# Mutating an antibody Fv against a DUF3892 protein

A lone tryptophan, on a strand just past a glycine-rich loop, marks the site on the target, a DUF3892 domain-containing protein from Stenotrophomonas sp. 278. All structures and binding outcomes here are computed predictions, not measurements.

Target: MALLTDEREVSCIRKSNRHDPYTRIESVGGGGSLLTMWTMSVDDAIKGIESGTLKLYTHVGGHKRNIVVVSRLMGSKYLRTEADRDTPDNLLSLPECPR

Starting Fv: VH: QVQLQQSGPELVKPGASVKISCKASGYIFTYYSMSWVKQRPGEGPEWIGRINPKNGETSSTGKFKDKATLTADKSSNTAYIHLSSLTSEDSAVYFCARNSHLGGLDYWGQGTTLTVSS VL: DIQMTQSPASLSASVGEAVTITCRLSENVRSWLAWYQQKQGKSPQLLVYRASRLAEGVPSRFSGSGSGTQFSLKINSLQPEDFGTYYCQHDGSEYLTFGGGTKLEIK

Predicted complex (target, then binder):
Amino acid sequence: MALLTDEREVSCIRKSNRHDPYTRIESVGGGGSLLTMWTMSVDDAIKGIESGTLKLYTHVGGHKRNIVVVSRLMGSKYLRTEADRDTPDNLLSLPECPR
Amino acid sequence: QVQLQQSGPELVKPGASVKISCKASGYIFTYYSMSWVKQRPGEGPEWIGRINPKNGETSSTGKFKDKATLTADKSSNTAYIHLSSLTSEDSAVYFCARNSHLGGLDYWGQGTTLTVSS
Amino acid sequence: DIQMTQSPASLSASVGEAVTITCRLSENVRSWLAWYQQKQGKSPQLLVYRASRLAEGVPSRFSGSGSGTQFSLKINSLQPEDFGTYYCQHDGSEYLTFGGGTKLEIK
Repeated sequence: MALLTDEREVSCIRKSNRHDPYTRIESVGGGGSLLTMWTMSVDDAIKGIESGTLKLYTHVGGHKRNIVVVSRLMGSKYLRTEADRDTPDNLLSLPECPR
Repeated sequence: QVQLQQSGPELVKPGASVKISCKASGYIFTYYSMSWVKQRPGEGPEWIGRINPKNGETSSTGKFKDKATLTADKSSNTAYIHLSSLTSEDSAVYFCARNSHLGGLDYWGQGTTLTVSS
Repeated sequence: DIQMTQSPASLSASVGEAVTITCRLSENVRSWLAWYQQKQGKSPQLLVYRASRLAEGVPSRFSGSGSGTQFSLKINSLQPEDFGTYYCQHDGSEYLTFGGGTKLEIK
């Protein structure tokens, strides 16, 4: 398990009903077809990234950007791209995942 | 390095059954669905169906629902296709192929030739 | 079922030429279309996914374009290793379907 890392391109998100950008994203997802669509909760993505078993990235406009976990002052965690300065603006600009 | 290694060629009589294996290596088997594809001589590929090895869930076209049964064994990283009530129409090369998270079938087995003859 | 028409069914071209293969579908599949190359006696190999993205290791002389119902694969500056049969494939429905193929012969 620890020797193999699951790498996935994130191309869509599912948004919460919150306005706070740090909690606006509840799930990330991707896939190249209806048959290959996947989603994953932010909590599961954080666990996978921090354990080294999962690597996530975006590929927008020819730019591949890693997704990282950021810890806030009160200990809560969220996802953003390495290209984001603070709030996860690049993730928030992704379309909603199909149902 | 991802590899899909299929079992060897089969020569069987009409009415028999056969089970073709596809052993995966070089990736986490339960993270990707596995498709099966039929290709008769001189014809294009035809998708049979897929299995999600994590939970055993399958989907397939109606043409193959009574012909093919897809299974997976997580402990051996092996997917299987079981073909029943064989006729000459089932003579073909059968491929396993991994469903990419990015789209398409990104890695293919070498193919298994099935010949059904009397 | 989504009907797929791949054209031409066959073509011959010389090394160094450019060719274009098309795939037309009866329904909109957005960008959920892939292209494969299959050499005689071998498994198909993924060339393009999501209509226009090259699979890893595929030379840049290959390019895919299109969306919705009409898609093209272009091969610039054909090489001897490019001959074989090419298939388009969609999965914009519950089922995965391949086109009828284009046989490319190098003169």

Numbering is sequential along each chain. H: and L: mark the binder's heavy and light chains, and unprefixed residues belong to the target. Each mutant is built from and compared with the best design so far, the incumbent.

## H:His101 to Ile

Carrying isoleucine in place of H:His101, the modelled complex appears less stable than the incumbent. This CDR-H3 histidine rests against Arg8 and shares a backbone hydrogen bond with Gly32. The mutant cannot be placed reliably; a branched, nonpolar side chain may suit this spot less than a flat, polar ring.

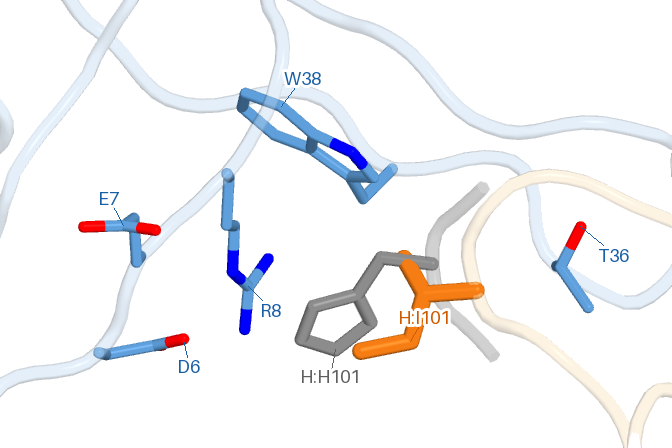
Isoleucine in place of H:His101 near Arg8 and Trp38, with the old side chain gray, the new one orange and target residues blue. These views use one predicted model apiece and draw its polar contacts as dashes; the description keeps to bonds found in a majority of the models.

## H:Ser59 to Val, L:Arg53 to Lys

Here valine in place of H:Ser59, with lysine in place of L:Arg53, lowers predicted binding. The serine only grazes Leu35, while the CDR-L2 arginine forms a salt bridge with Glu9. Lysine keeps the charge, but the uncertain pose leaves open whether the bridge survives.

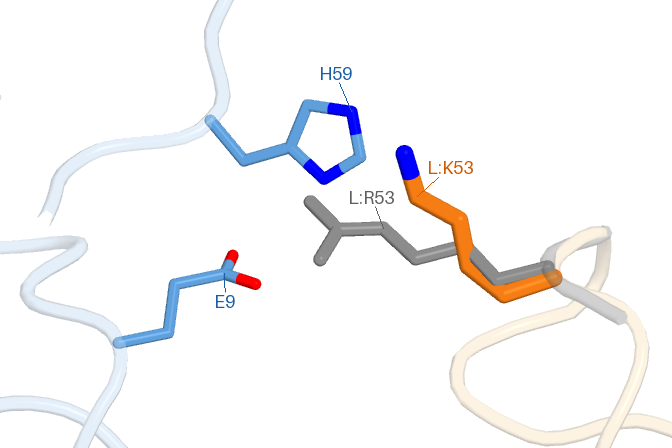
Lysine in place of L:Arg53, with Glu9 and His59.

## H:His101 to Tyr, H:Leu102 to Asn

The mutant with tyrosine in place of H:His101 and asparagine in place of H:Leu102 looks like a step backward in the prediction. The original pair lies against Arg8 and Glu9, respectively, and their replacements have no dependable placement.

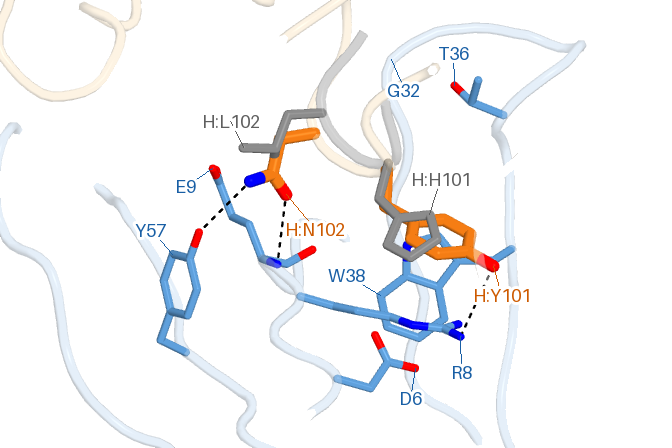
Tyrosine and asparagine in place of H:His101 and H:Leu102, near Arg8 and Glu9.

## H:Arg50 to Thr

What threonine in place of H:Arg50 produces is essentially unaltered predicted binding. The CDR-H2 arginine brushes Leu35, whereas threonine packs against it. A long, charged side chain seems dispensable in this pose, but the incumbent stays.

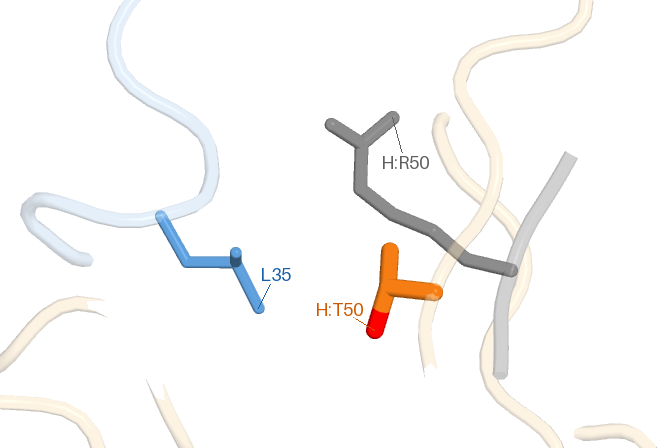
Threonine in place of H:Arg50, with Leu35.

## L:Ser93 to Phe, L:Leu96 to Tyr

With phenylalanine in place of L:Ser93 and tyrosine in place of L:Leu96, predicted affinity falls. Both original CDR-L3 residues lightly touch Leu35, and the serine also reaches Leu34. No clear pose emerges, perhaps because the rings crowd this loop.

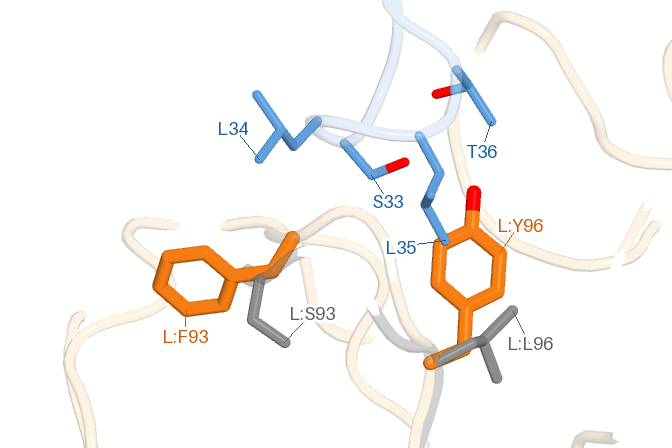
Phenylalanine and tyrosine in place of L:Ser93 and L:Leu96, laid onto the earlier pose near Leu34 and Leu35.

## H:His101 to Tyr

Carrying only tyrosine in place of H:His101, the modelled complex appears less stable and its pose is unresolved. Tyrosine thus suffices for a loss without the earlier asparagine, suggesting that an aromatic ring alone cannot reproduce histidine's fit against Arg8.

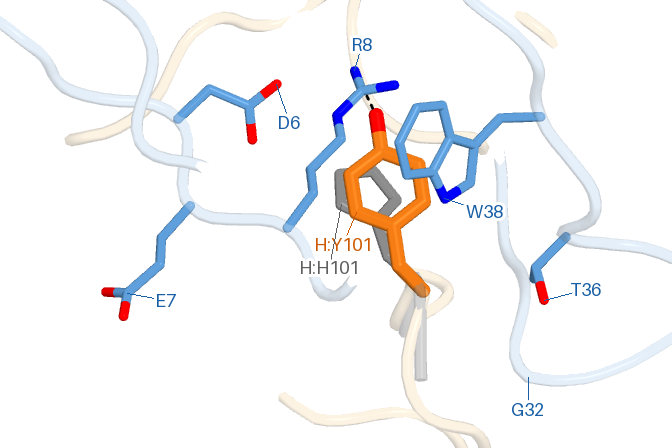
Tyrosine in place of H:His101, near Arg8, Gly32 and Trp38.

## H:Ser59 to Val, H:His101 to Trp

Here valine in place of H:Ser59, with tryptophan in place of H:His101, lowers computed binding. Neither the Leu35 nor the Arg8 contact can be followed in the poorly defined complex. The result matches the other histidine replacements, although valine may contribute.

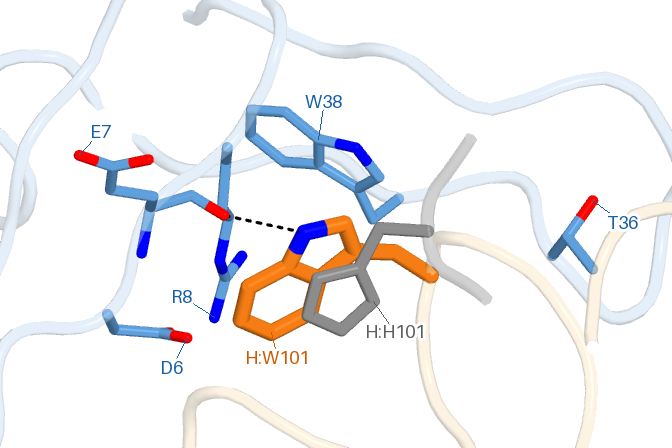
Tryptophan in place of H:His101, near Arg8 and Trp38.

## H:Ser100 to His, H:Gly103 to Asn

The mutant with histidine in place of H:Ser100 and asparagine in place of H:Gly103 looks like a predicted setback. These small CDR-H3 residues skim Thr36 and Gly32, respectively. Larger ones may distort the loop, though the pose is too uncertain to tell.

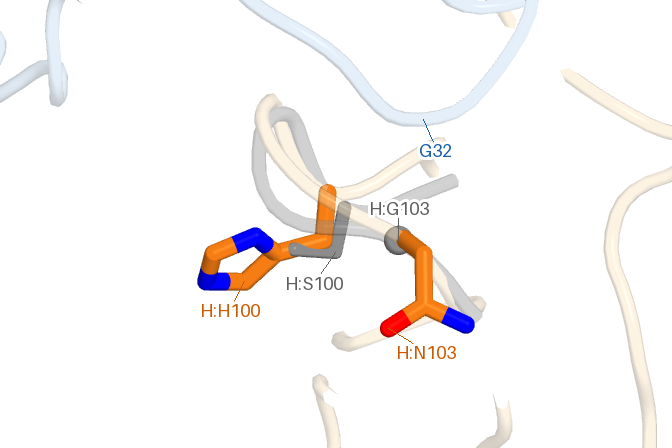
Histidine and asparagine in place of H:Ser100 and H:Gly103, with Gly32.

## H:Leu102 to Lys

What lysine in place of H:Leu102 produces is tighter predicted binding, and this mutant becomes the incumbent. Leucine lies against Glu9, but lysine makes no lasting target contact, so a new salt bridge is not the explanation.

Instead, the pose shifts. In CDR-H1, H:Ile28 moves from Leu4 to Thr53, while H:Tyr31 gains packing against Met40 and a hydrogen bond to Thr53. The backbone bond between H:His101 and Gly32 and the bridge between L:Arg53 and Glu9 disappear. The benefit probably comes from this reseating.

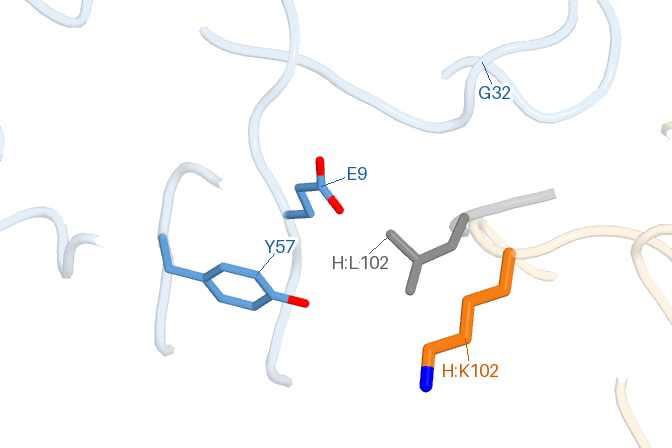
Lysine in place of H:Leu102, with Glu9, Gly32 and Tyr57.

## H:His101 to Glu, L:Glu94 to Ile

With glutamate in place of H:His101 and isoleucine in place of L:Glu94, predicted affinity falls sharply. The histidine now sits against both Arg8 and Trp38, while L:Glu94 grazes Leu34 and Leu35. An acid near arginine and a hydrophobe near leucines seem complementary, yet no credible pose results.

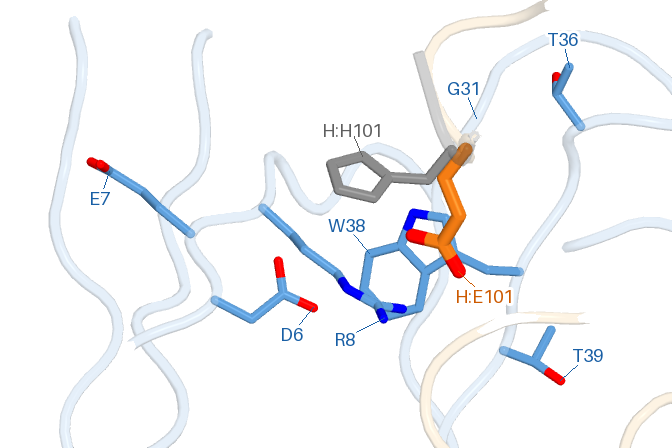
Glutamate in place of H:His101, laid onto the earlier pose near Arg8 and Trp38.

## H:Tyr27 to Leu, H:His101 to Arg

Carrying leucine in place of H:Tyr27 and arginine in place of H:His101, the modelled complex appears far less stable, with no settled pose. The tyrosine has no persistent target contact. Arginine would bring positive charge beside Arg8, but its effect is not isolated.

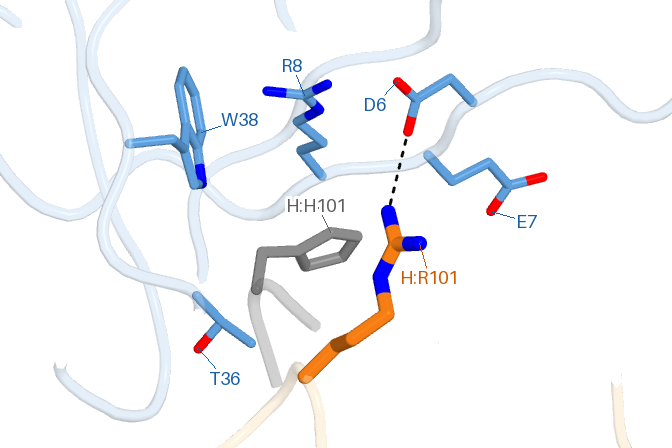
Arginine in place of H:His101, near Arg8 and Trp38.

## H:Gly26 to Ser, H:Tyr27 to Glu

Here serine in place of H:Gly26, with glutamate in place of H:Tyr27, greatly lowers predicted binding and leaves the pose in doubt. Neither original residue consistently touches the target, so contacts do not explain the loss. They may help shape CDR-H1.

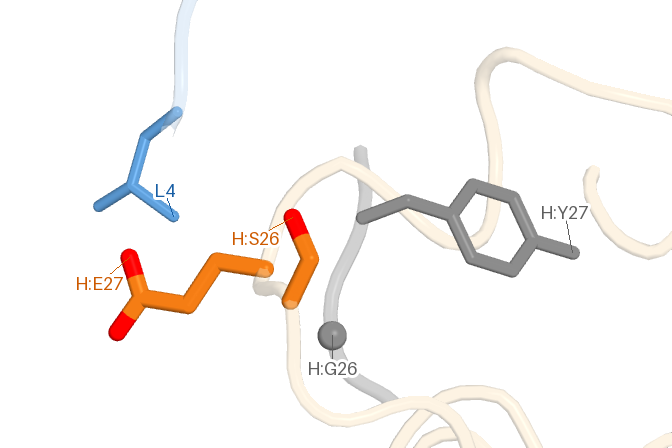
Serine and glutamate in place of H:Gly26 and H:Tyr27, with Leu4.

## L:Glu94 to Gln

The mutant with glutamine in place of L:Glu94 looks like a large step backward in the prediction. It removes a charge with little change in shape, yet cannot be positioned reliably. Glutamate's faint contacts with Leu34 and Leu35 do not account for this.

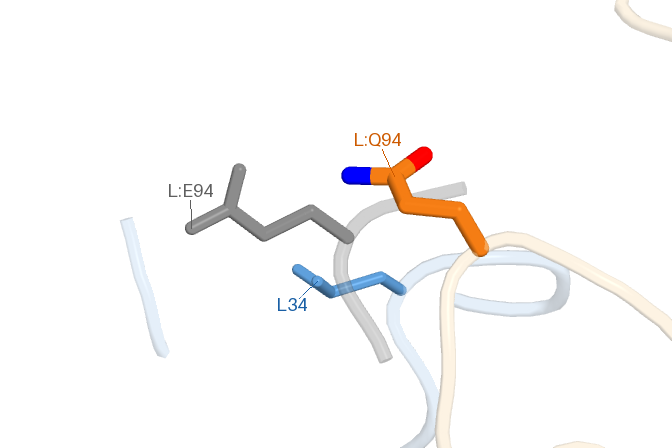
Glutamine in place of L:Glu94, with Leu34.

## H:Ile28 to Thr, H:His101 to Gly

What threonine in place of H:Ile28 and glycine in place of H:His101 produce is much weaker predicted binding, without a trustworthy pose. Isoleucine's nonpolar contact with Thr53 and the ring against Arg8 and Trp38 are altered together, so either could matter.

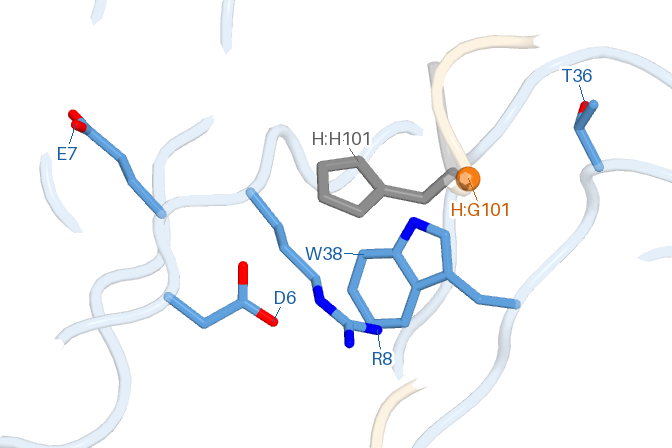
Glycine in place of H:His101, laid onto the earlier pose near Arg8 and Trp38.

## H:Tyr31 to Trp, L:Tyr95 to Arg

With tryptophan in place of H:Tyr31 and arginine in place of L:Tyr95, predicted affinity falls. Tryptophan retains the backbone hydrogen bond to Arg8 and packing against Met40 and Leu54. It adds Gly48 but loses Asp6 and Thr53. Arginine gives up the light touch of L:Tyr95 on Leu35.

Elsewhere, H:Glu57 gains a salt bridge with Arg14, and H:Asn99 and H:Leu105 make new contacts with Leu35. H:Ile28, H:Tyr32 and H:Arg50 lose their packing against Thr53, Asp6 and Leu35, respectively. The losses apparently outweigh the gains.

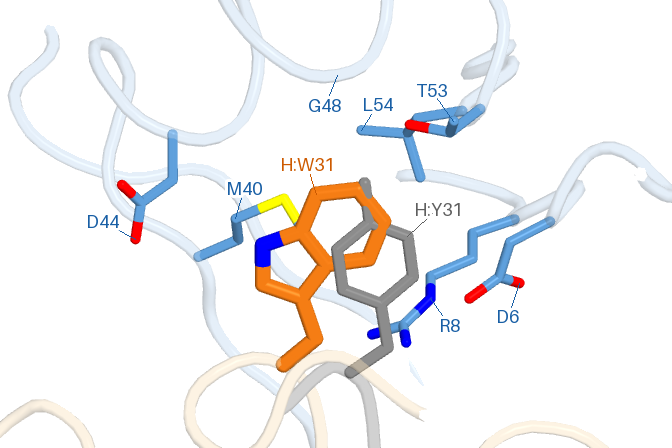
Tryptophan in place of H:Tyr31, near Met40, Gly48, Thr53 and Leu54.

## L:Glu94 to Asp

Carrying aspartate in place of L:Glu94, the modelled complex appears far less stable and has no reliable pose. Charge is preserved on a shorter side chain. Together with glutamine, this suggests that both length and charge matter, although the slight leucine contacts do not show why.

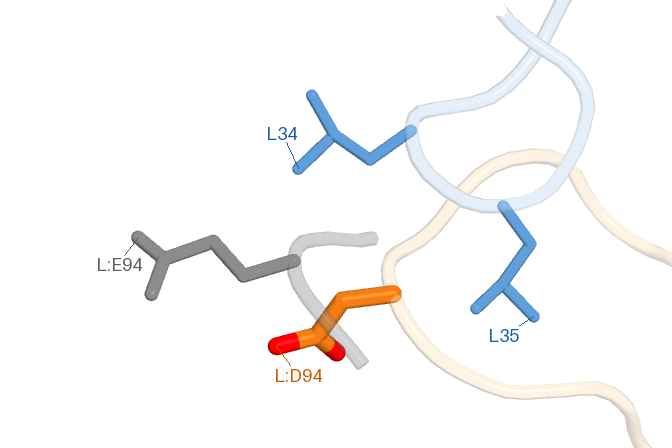
Aspartate in place of L:Glu94, with Leu34 and Leu35.

## H:Tyr31 to Trp, H:Lys54 to Gly

Here tryptophan in place of H:Tyr31, with glycine in place of H:Lys54, greatly raises predicted binding, making this mutant the incumbent. Tryptophan keeps the backbone bond to Arg8 and spreads across Met40, Asp44, Gly48, Thr53 and Leu54. Tyrosine's Asp6 contact and hydrogen bond to Thr53 are lost, as is lysine's salt bridge with Asp44.

The pose shifts again. H:Thr30 now hydrogen-bonds to Asp44, and H:Trp47 and H:Arg50 pack against Leu34, while H:Ile28, H:Tyr32 and H:Arg50 shed their earlier packing. Removing the CDR-H2 lysine may let CDR-H1 settle against the helix bearing Asp44. Neither mutation is tested alone, so the credit belongs to the pair.

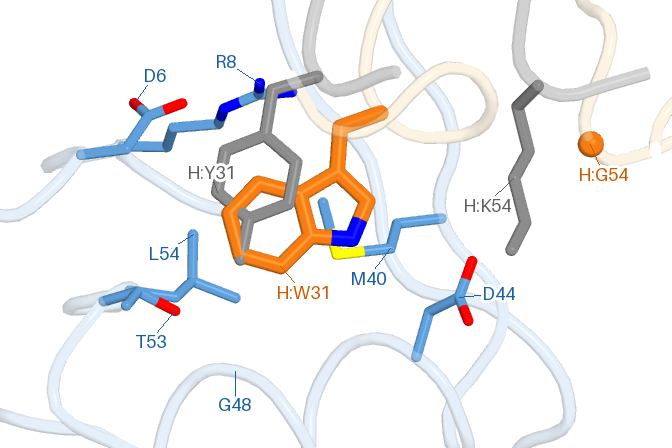
Tryptophan and glycine in place of H:Tyr31 and H:Lys54, with Met40, Asp44, Thr53 and Leu54.

## The resulting design

The best design carries H:Trp31, H:Gly54 and H:Lys102. Its predicted binding is far better than that of the starting Fv, and its interface is modelled with confidence.

Final Fv: VH: QVQLQQSGPELVKPGASVKISCKASGYIFTWYSMSWVKQRPGEGPEWIGRINPGNGETSSTGKFKDKATLTADKSSNTAYIHLSSLTSEDSAVYFCARNSHKGGLDYWGQGTTLTVSS VL: DIQMTQSPASLSASVGEAVTITCRLSENVRSWLAWYQQKQGKSPQLLVYRASRLAEGVPSRFSGSGSGTQFSLKINSLQPEDFGTYYCQHDGSEYLTFGGGTKLEIK

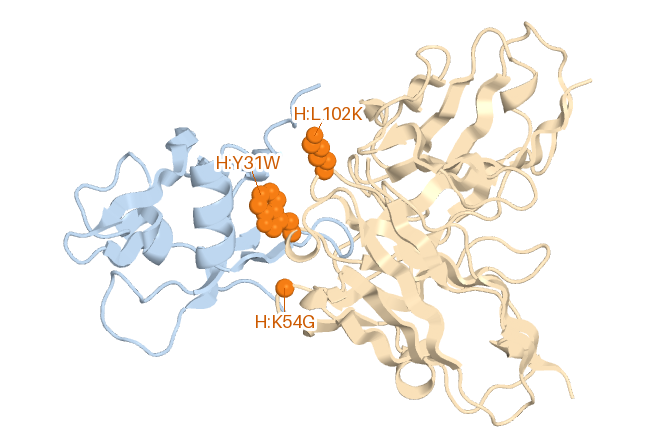
The final complex, with the target pale blue, the binder pale orange and the side chains that differ from the start as orange spheres.

## What the target wants

The predictions favor a broad aromatic side chain over the Met40 and Leu54 patch, supplied by H:Trp31 in combination with glycine at H:54. They also favor histidine at H:101, against Arg8 and Trp38, where every mutant carrying a replacement fares worse. Lysine is preferred to leucine at H:102, apparently through an indirect effect.

The Leu34 and Leu35 loop takes nonpolar packing from H:Trp47, H:Leu105 and L:Leu96, and its backbone accepts polar partners in H:Arg50, H:Asn99, L:Asp91 and L:Gly92. Among the target's charged residues, Asp6 and Asp44 hydrogen-bond with H:Tyr32 and H:Thr30, and Arg14 pairs with H:Glu57.

The predictions argue against even conservative changes to L:Glu94. Less decisively, because the evidence comes from double mutants, they disfavor changing H:Gly26 and H:Tyr27 or adding bulk at H:Ser100, H:Gly103, L:Ser93 and L:Leu96. A residue with little target contact is not necessarily free to change.